# Side-chain replacements in a minibinder for Nicolin-1

The target is isoform 2 of Nicolin-1, from Gnathostomata.

Target sequence: MSRVLVPCHVKGSVALQVGDVRTSQGRPGVLVIDVTFPSVAPFELQEITFKNYYTAFLSIRVRQYTSAHTPAKWVTCLRDYCLMPDPHSEEGAQEYVSLFKHQMLCDMARISELRLILRQPSPLWLSFTVEELQIYQQGPKSPSVTFPKWLSHPVPCEQPALLREVSPHPR

Starting binder: GDLKIVILKIEKYIATDKNGKEYLLHLIKVAIPDDNDSMLALQFPNEDGGYAGFISDKEYEYIKKNFKLRKL

Predicted structure:
Amino acid sequence: MSRVLVPCHVKGSVALQVGDVRTSQGRPGVLVIDVTFPSVAPFELQEITFKNYYTAFLSIRVRQYTSAHTPAKWVTCLRDYCLMPDPHSEEGAQEYVSLFKHQMLCDMARISELRLILRQPSPLWLSFTVEELQIYQQGPKSPSVTFPKWLSHPVPCEQPALLREVSPHPR
Amino acid sequence: GDLKIVILKIEKYIATDKNGKEYLLHLIKVAIPDDNDSMLALQFPNEDGGYAGFISDKEYEYIKKNFKLRKL
């Protein structure tokens, strides 16, 4: 096995709200889970695994240690990754998911914090989250192969399925 | 825990559906403090029980296709 578990602290989820909560009856629809690595030297993230629980889309932001200049800002490394192809259907709702470094939009070296942004636009589900979150770095080194970028972009939500679903449904 | 969002921009529209019904619509661009990226939220402030939720760019394109938007 060429992966090594990175000990982490997963904070409780926090709902994001827009504007005055008393004037909105919309669901929060977005939860944020921050992950810290309090006893870990800077590492390069290789893989993230979790069990989905009714999250439809996942975005991930990272903070990275810098070379002693200013505190790092959050940078998006994954944007609206599709976990449930149809948010109103249970497909994908309770699956185990692996996300790899080569799927990320930025360099994943020297990680200090992760921010998972979970979104569920469907009102059908009482709650949503991710469970059993684990973070891995690369294990003992052997010659490794970097996958081409075109292999790292399977098309779960790049299809216009959401747009097509909403357009033809009323008929 | 509390994460306080920062409102970057609010755009206000009259959205007209295909039946001619008009809605007041707020398109709200927000950020979490110290975050390099933003998020988009949609609100129908005059609807009883009005929707206020975060949307993707693709969902916003759907709104533009299915509603006639007139900016206020």
């Amino acid at each position: 096995m060429s992966r090594v578990l990175v000990p982490c602290h997963v904070k409780g989820s926090v709902a994001l709200q827009v504007g005055d909560v008393r004037t909105s009856q919309g669901r929060p629809g977005v939860l944020v889970i921050d992950v810290t690595f309090p006893s870990v030297a800077p590492f390069e993230l290789q893989e993230i695994t979790f069990k989905n629980y009714y999250t439809a889309f996942l975005s991930i932001r990272v903070r990275q240690y810098t070379s002693a200049h200013t505190p790092a800002k959050w940078v998006t490394c994954l944007r609206d990754y599709c976990l449930m192809p149809d948010p109103h259907s249970e497909e994908g709702a309770q699956e185990y998911v692996s996300l790899f470094k080569h799927q990320m939009l930025c360099d994943m070296a020297r990680i200090s914090e992760l921010r998972l942004i979970l979104r569920q636009p469907s009102p059908l589900w009482l709650s949503f989250t991710v469970e059993e979150l684990q973070i891995y770095q690369q294990g003992p080194k052997s010659p490794s192969v970097t996958f081409p970028k075109w292999l790292s972009h399977p098309v779960p939500c790049e299809q216009p399925a959401l747009l097509r679903e909403v357009s033809p449904h009323p008929r | 825990g509390d994460l306080k969002i920062v409102i970057l921009k609010i755009e206000k529209y009259i959205a007209t559906d295909k039946n001619g019904k008009e809605y007041l619509l707020h398109l709200i661009k927000v950020a979490i403090p110290d975050d390099n990226d933003s998020m988009l939220a949609l609100q129908f402030p005059n609807e009883d029980g009005g929707y206020a939720g975060f949307i993707s760019d693709k969902e916003y394109e759907y709104i533009k296709k299915n509603f006639k938007l007139r900016k206020l």

All structures and binding outcomes here are computed predictions, with no experiment behind them.

## Candidate 1

Q: Binder Asn36 rests against target Lys73 and Trp74, hydrogen-bonding to the latter's backbone, while binder Ile55 grazes target Arg119. Could you tell me whether Asn36→Ala/Ile55→Val improves predicted affinity?

A: No, predicted affinity is about steady, and the starting binder remains the best design so far. The pose shifts and Ala36 loses the packing, but its backbone still bonds to the target's Trp74 backbone, which may explain the tolerance.

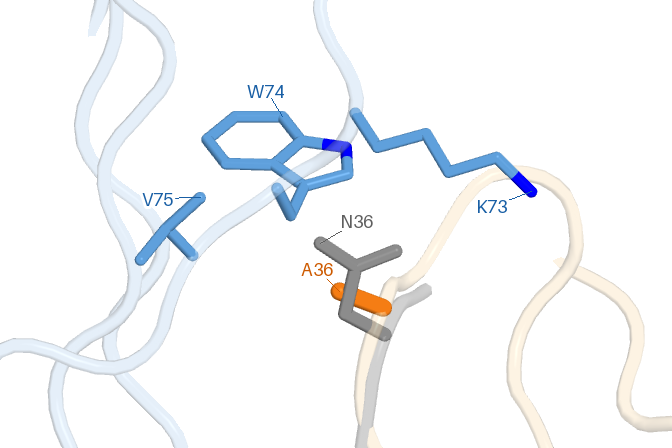
Asn36→Ala beside target Lys73 and Trp74, with the old side chain gray, the new one orange and target residues blue. Throughout, dashed lines are the polar contacts of just the one model drawn; some don't hold up in repeat predictions, and the text doesn't count them.

## Candidate 2

Q: Binder Asp35, in a loop, lies against target Trp74 and forms salt bridges with target Arg61 and Arg115. Binder Gln43 has no steady contact. Does Asp35→Lys/Gln43→Asn make binding better?

A: No, predicted binding is far worse, and no reliable pose emerges. A positive charge facing two arginines probably turns attraction into repulsion, although the replacements are not tested separately.

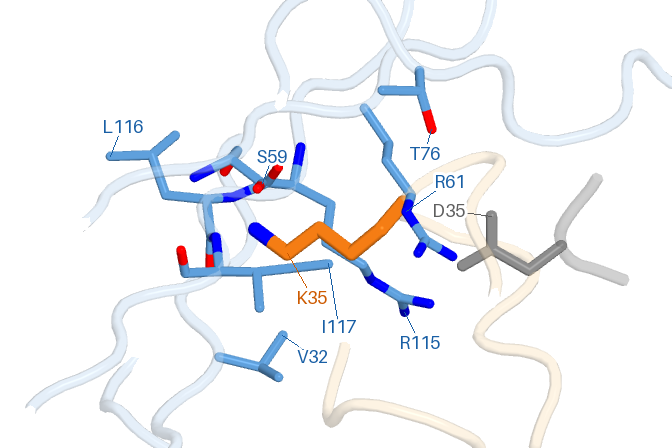
Asp35→Lys, laid onto the earlier pose, near target Arg61 and Arg115.

## Candidate 3

Q: Binder Met39, on a strand, brushes target Leu16 and Arg61, and binder Ile55 grazes target Arg119. Is Met39→Val/Ile55→Leu better, worse or a tie?

A: Worse, by prediction, with an uncertain pose. Such light contacts do not explain the decline.

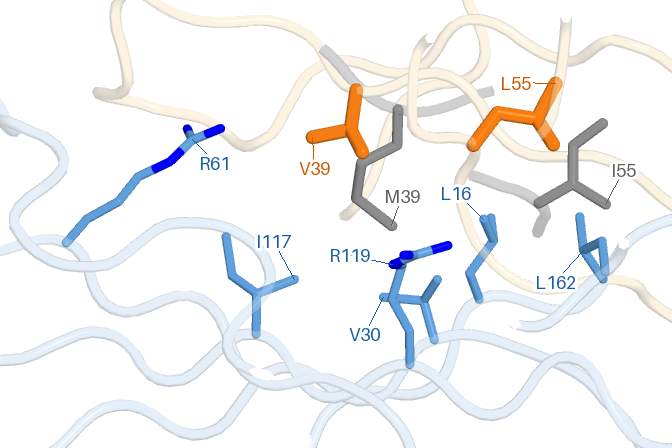
Met39→Val/Ile55→Leu near target Leu16, Arg61 and Arg119.

## Candidate 4

Q: Neither binder Gln43, on a strand, nor binder Asn46, in a loop, steadily touches the target. Would you say Gln43→Met/Asn46→Phe improves predicted affinity?

A: No, predicted affinity drops, and the binder cannot be placed with confidence. Both side chains become hydrophobic, but no lost contact accounts for the result.

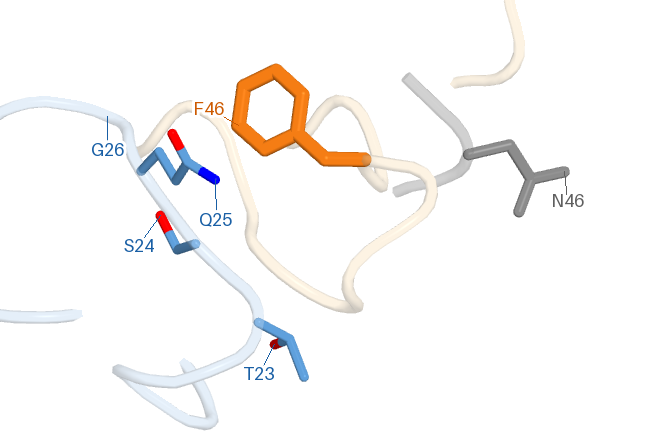
Asn46→Phe, laid onto the earlier pose, near target Ser24 and Gln25.

## Candidate 5

Q: Binder Gly1 has no steady contact. Binder Asp37 hydrogen-bonds to target Arg61 and Thr76 and forms a salt bridge with target Arg79. Does Gly1→Trp/Asp37→Gly help binding?

A: No, it is predicted to bind worse, without a dependable pose. Glycine removes a carboxylate from a basic patch and may loosen the loop, though Trp1 could also contribute.

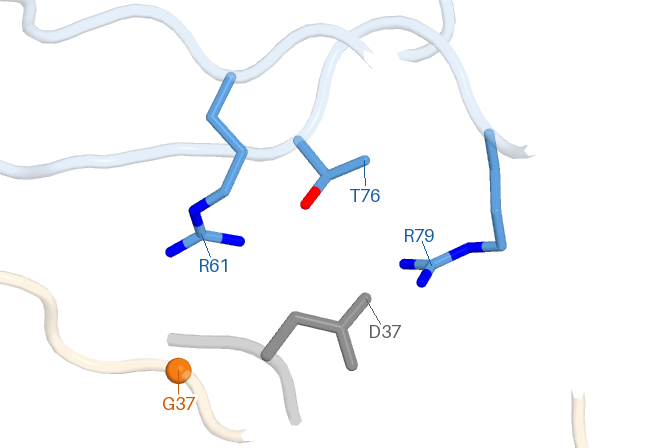
Asp37→Gly beside target Arg61, Thr76 and Arg79.

## Candidate 6

Q: Binder Lys18 makes no lasting contact, while binder Glu59, in a helix, forms a salt bridge with target Arg119. How would you tag Lys18→Arg/Glu59→Asp: better, worse or tie?

A: Worse in the prediction, and the pose is unresolved. Both charges are preserved, but the shorter aspartate may struggle to reach target Arg119.

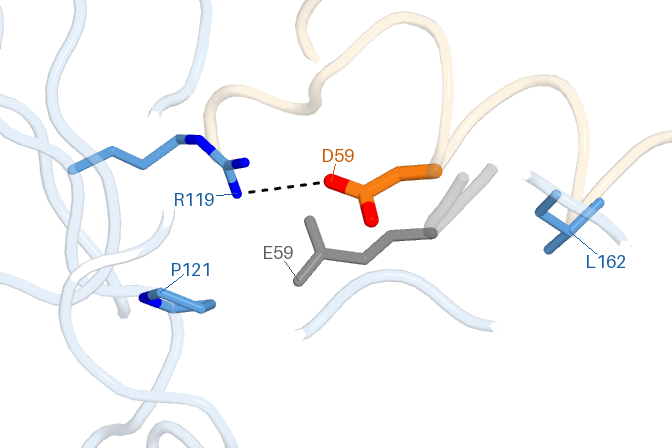
Glu59→Asp near target Arg119 and Pro121.

## Candidate 7

Q: Binder Ile5, on the first strand, packs against target Leu16, and binder Ala52 skims target Ser24. Can you tell me whether Ile5→Leu/Ala52→Ser improves predicted affinity?

A: Yes, predicted affinity improves greatly, making this the best design so far. In a shifted pose, Leu5 meets target Leu16 and Gln17, while Ser52 skims target Arg27. Binder Val30 now reaches target Val18. Binder Phe54 trades target Leu16 for Gly29 and gains a backbone hydrogen bond to target Arg119. The hydrophobic surfaces seem to fit better, though neither replacement can take sole credit.

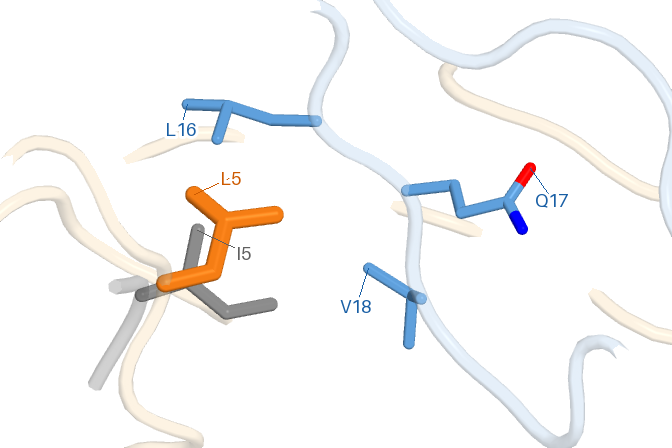
Ile5→Leu beside target Leu16, Gln17 and Val18.

## Candidate 8

Q: Binder Leu8, on the first strand, has no steady contact, and binder Gln43 now just reaches target Gly19. Does Leu8→Glu/Gln43→Met make binding better?

A: No, predicted binding is far worse, with no trustworthy pose. The contacts offer little explanation. Gln43→Met appears in two weaker candidates, but never alone.

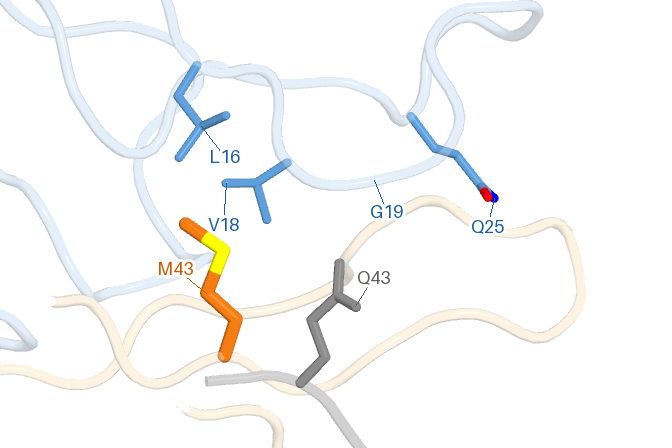
Gln43→Met near target Val18, Gly19 and Gln25.

## Candidate 9

Q: Binder Leu3 nestles against target Val14 and Val32, and binder Ser52 skims target Arg27. Is Leu3→Lys/Ser52→Gln better, worse or a tie?

A: Worse, as modelled. Lys3 holds no steady contact, and Gln52 lies against target Gly19. The pose shifts, adding contacts at binder Pro33 and Asp34, but binder Ile28 and Val30 leave target Val18, and binder Ile32 leaves target Leu16. A charged side chain probably suits the two target valines poorly.

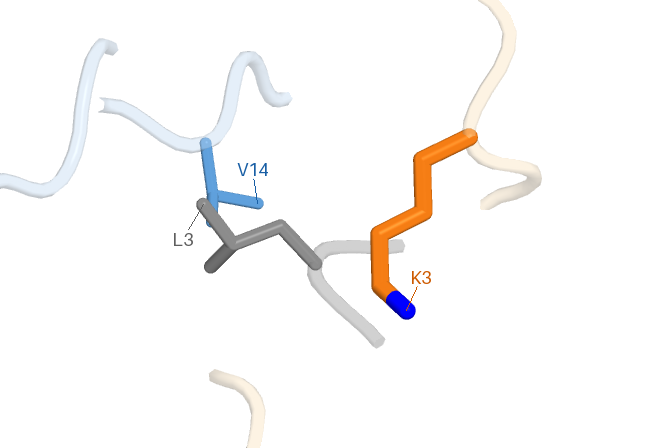
Leu3→Lys near target Val14, with the old binder laid onto the new pose.

## Candidate 10

Q: Binder Asp34 lightly touches target Lys73 and Trp74, while binder Phe44 has no steady contact. Could you say whether Asp34→Leu/Phe44→Leu improves predicted affinity?

A: No, predicted affinity drops sharply, and the placement is uncertain. The loop may need its negative charge near this basic surface, or Phe44 may support the binder's fold.

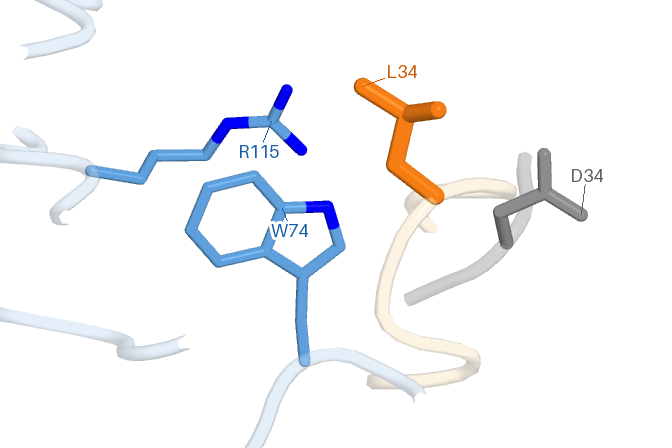
Asp34→Leu, laid onto the earlier pose, near target Trp74 and Arg115.

## Candidate 11

Q: Binder Ala41 sits against target Val18. Binder Phe54 covers target Val18, Gly29 and Val30, and its backbone bonds to target Arg119. Does Ala41→Met/Phe54→Tyr strengthen binding?

A: No, it is predicted to bind far worse, with no convincing pose. Both replacements add bulk around target Val18, so crowding is plausible, as is the cost of burying tyrosine's hydroxyl.

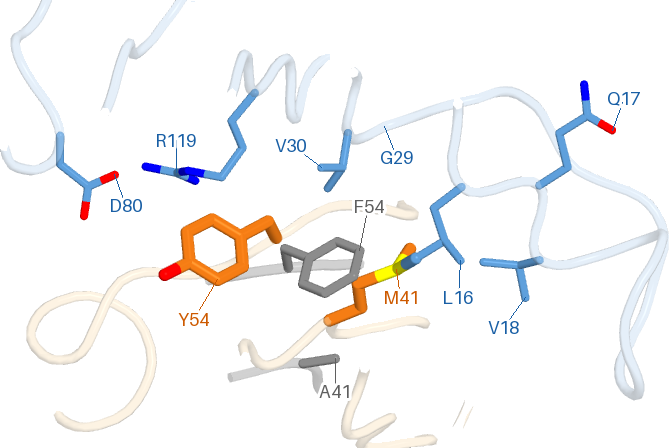
Ala41→Met/Phe54→Tyr near target Val18, Gly29 and Val30.

## Candidate 12

Q: Binder Met39 now leans on target Val30, which binder Phe54 covers along with target Val18 and Gly29. Which tag fits Met39→Val/Phe54→Gln: better, worse or tie?

A: Worse, by a large predicted margin, and the pose is unsettled. Valine is shorter and glutamine polar, so the target's hydrophobic patch likely loses cover. Both replacements tried at 54 add polarity, though neither is isolated.

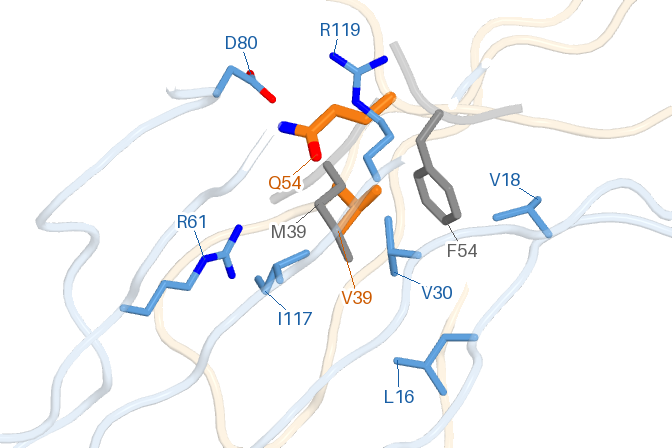
Met39→Val/Phe54→Gln, laid onto the earlier pose, near target Val18, Val30 and Ile117.

## Candidate 13

Q: Binder Leu5 touches target Leu16 and Gln17, and binder Val30, on the second strand, touches target Val18. Would you expect Leu5→Ile/Val30→Ala to improve affinity?

A: No, predicted affinity falls steeply. The pose shifts: Ile5 meets target Val14, Leu16 and Val32, while Ala30 only brushes target Leu16. Binder Asp37 gains a salt bridge to target Arg61 but loses target Thr76 and Arg79. Reshaping and shrinking these hydrophobic side chains may unseat the binder.

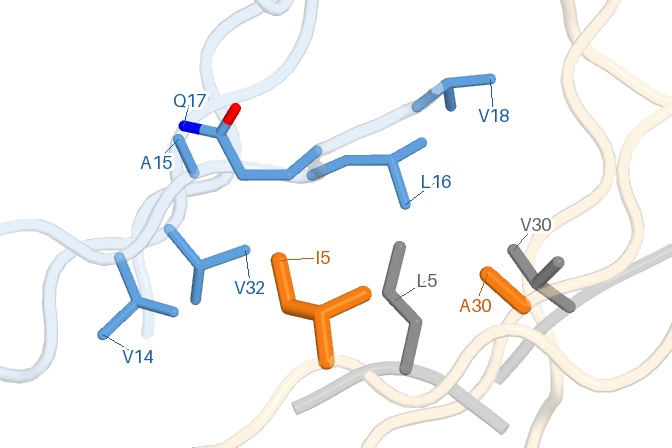
Leu5→Ile/Val30→Ala near target Val14, Leu16, Val18 and Val32.

## Candidate 14

Q: Binder Ile28, on the second strand, presses against target Val18, while binder Phe44 has no lasting contact. Does Ile28→Leu/Phe44→Tyr make binding better?

A: No, predicted binding is far worse, and no firm pose emerges. Isoleucine's branching may suit both the strand and the packing, but Tyr44 could equally be responsible.

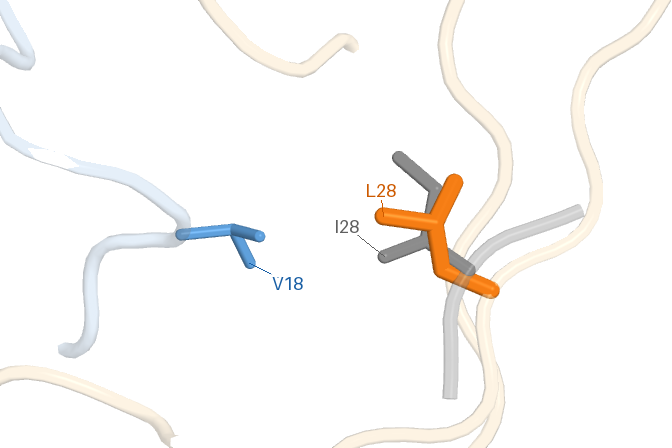
Ile28→Leu beside target Val18.

## Candidate 15

Q: The backbone of binder Ser38 hydrogen-bonds to target Arg61, and binder Gly53 has no steady contact. Is Ser38→Pro/Gly53→Tyr better, worse or a tie?

A: Better, by prediction, and it becomes the best design so far. Neither new residue steadily touches the target. As the pose shifts, binder Leu3 and Met39 meet target Leu16, and binder Tyr51 bonds to the backbone of target Pro28, although a few other contacts go. Both replacements restrict backbone freedom, which may help indirectly by stiffening their loops.

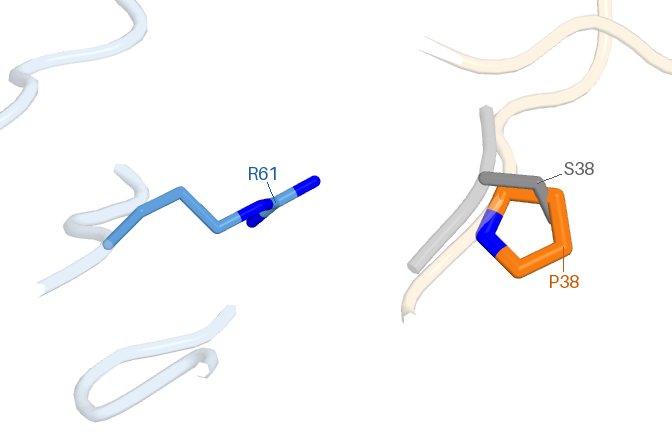
Ser38→Pro beside target Arg61.

## Candidate 16

Q: Binder Pro33 grazes target Trp74, and binder Asn36 shares a backbone hydrogen bond with that same residue. Could you tell me whether Pro33→Thr/Asn36→Asp improves predicted affinity?

A: Yes, predicted affinity improves, giving a new best design so far. Thr33 has no steady contact, but Asp36 forms a salt bridge with target Lys73. In the shifted pose, binder Asp34 exchanges a backbone bond to target Trp74 for a salt bridge with target Arg115. Better charge matching is a likely reason, though Thr33 may also reshape the loop.

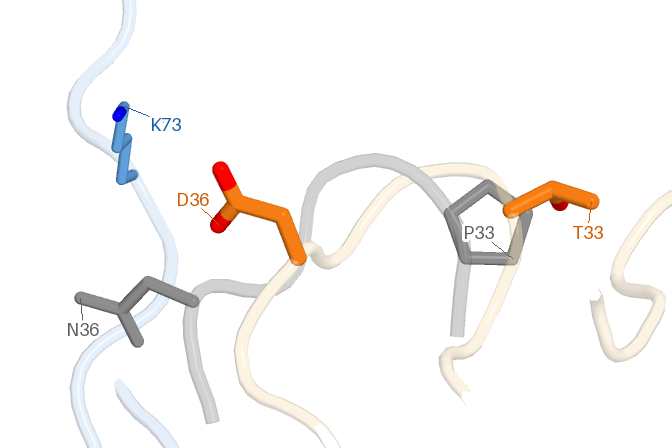
Pro33→Thr/Asn36→Asp near target Lys73, with the old binder laid onto the new pose.

## Candidate 17

Q: Binder Leu5 lies along target Leu16, Gln17 and Val18. Binder Tyr51 rests on target Ser24 and Arg27 and bonds to the backbone of target Pro28. Does Leu5→Phe/Tyr51→Asp help binding?

A: No, it is predicted to bind far worse. Phe5 keeps leucine's partners and adds target Val30, but Asp51 only skims target Thr23, Ser24 and Gln25. Binder Leu3 also loses target Val14, and binder Ser52 its bond to target Gln17. Losing tyrosine's ring and reach probably matters, although Phe5 may also displace neighbors.

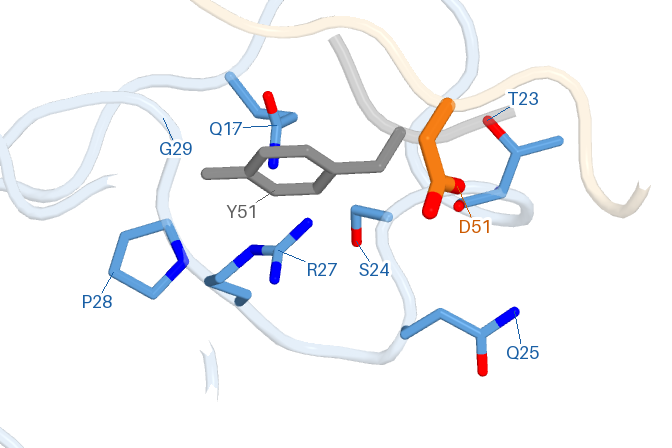
Tyr51→Asp near target Ser24, Arg27 and Pro28.

## What this target wants from a binder

Candidate 16 is the best overall, predicted to bind far better than the start through a confidently modelled interface. It carries Ile5→Leu/Pro33→Thr/Asn36→Asp/Ser38→Pro/Ala52→Ser/Gly53→Tyr.

Final binder: GDLKLVILKIEKYIATDKNGKEYLLHLIKVAITDDDDPMLALQFPNEDGGYSYFISDKEYEYIKKNFKLRKL

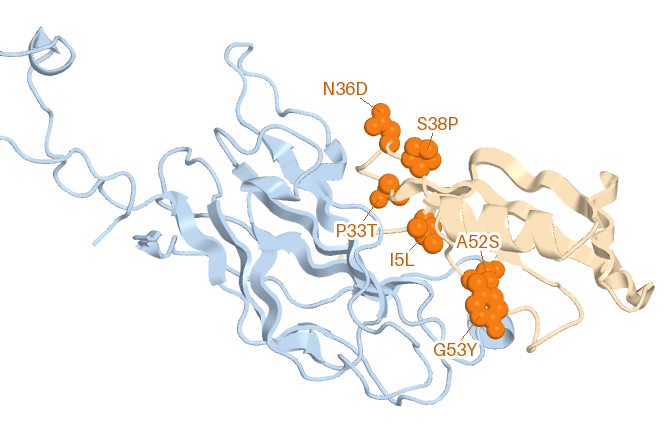
The whole final complex, with the target pale blue, the binder pale orange and side chains that differ from the start as orange spheres.

The predictions favor close-fitting hydrophobic side chains over target Val14, Leu16, Val18, Val30, Val32 and Ile117, supplied by binder Leu3, Leu5, Ile28, Ile32, Met39 and Phe54. At the edge, they favor binder Tyr51, whose ring and hydroxyl suit the stretch from target Ser24 to Pro28.

They also favor an acidic loop, binder Asp34 through Asp37, facing target Arg61, Lys73 and Arg115, with binder Glu59 reaching target Arg119. Binder Pro38 and Tyr53 may help by shaping their loops.

The predictions argue against removing or reversing those negative charges, adding polarity at binder positions 3 and 54, and crowding target Val18. Even conservative replacements deserve caution. Because every candidate changes two residues, each single-position preference remains an inference.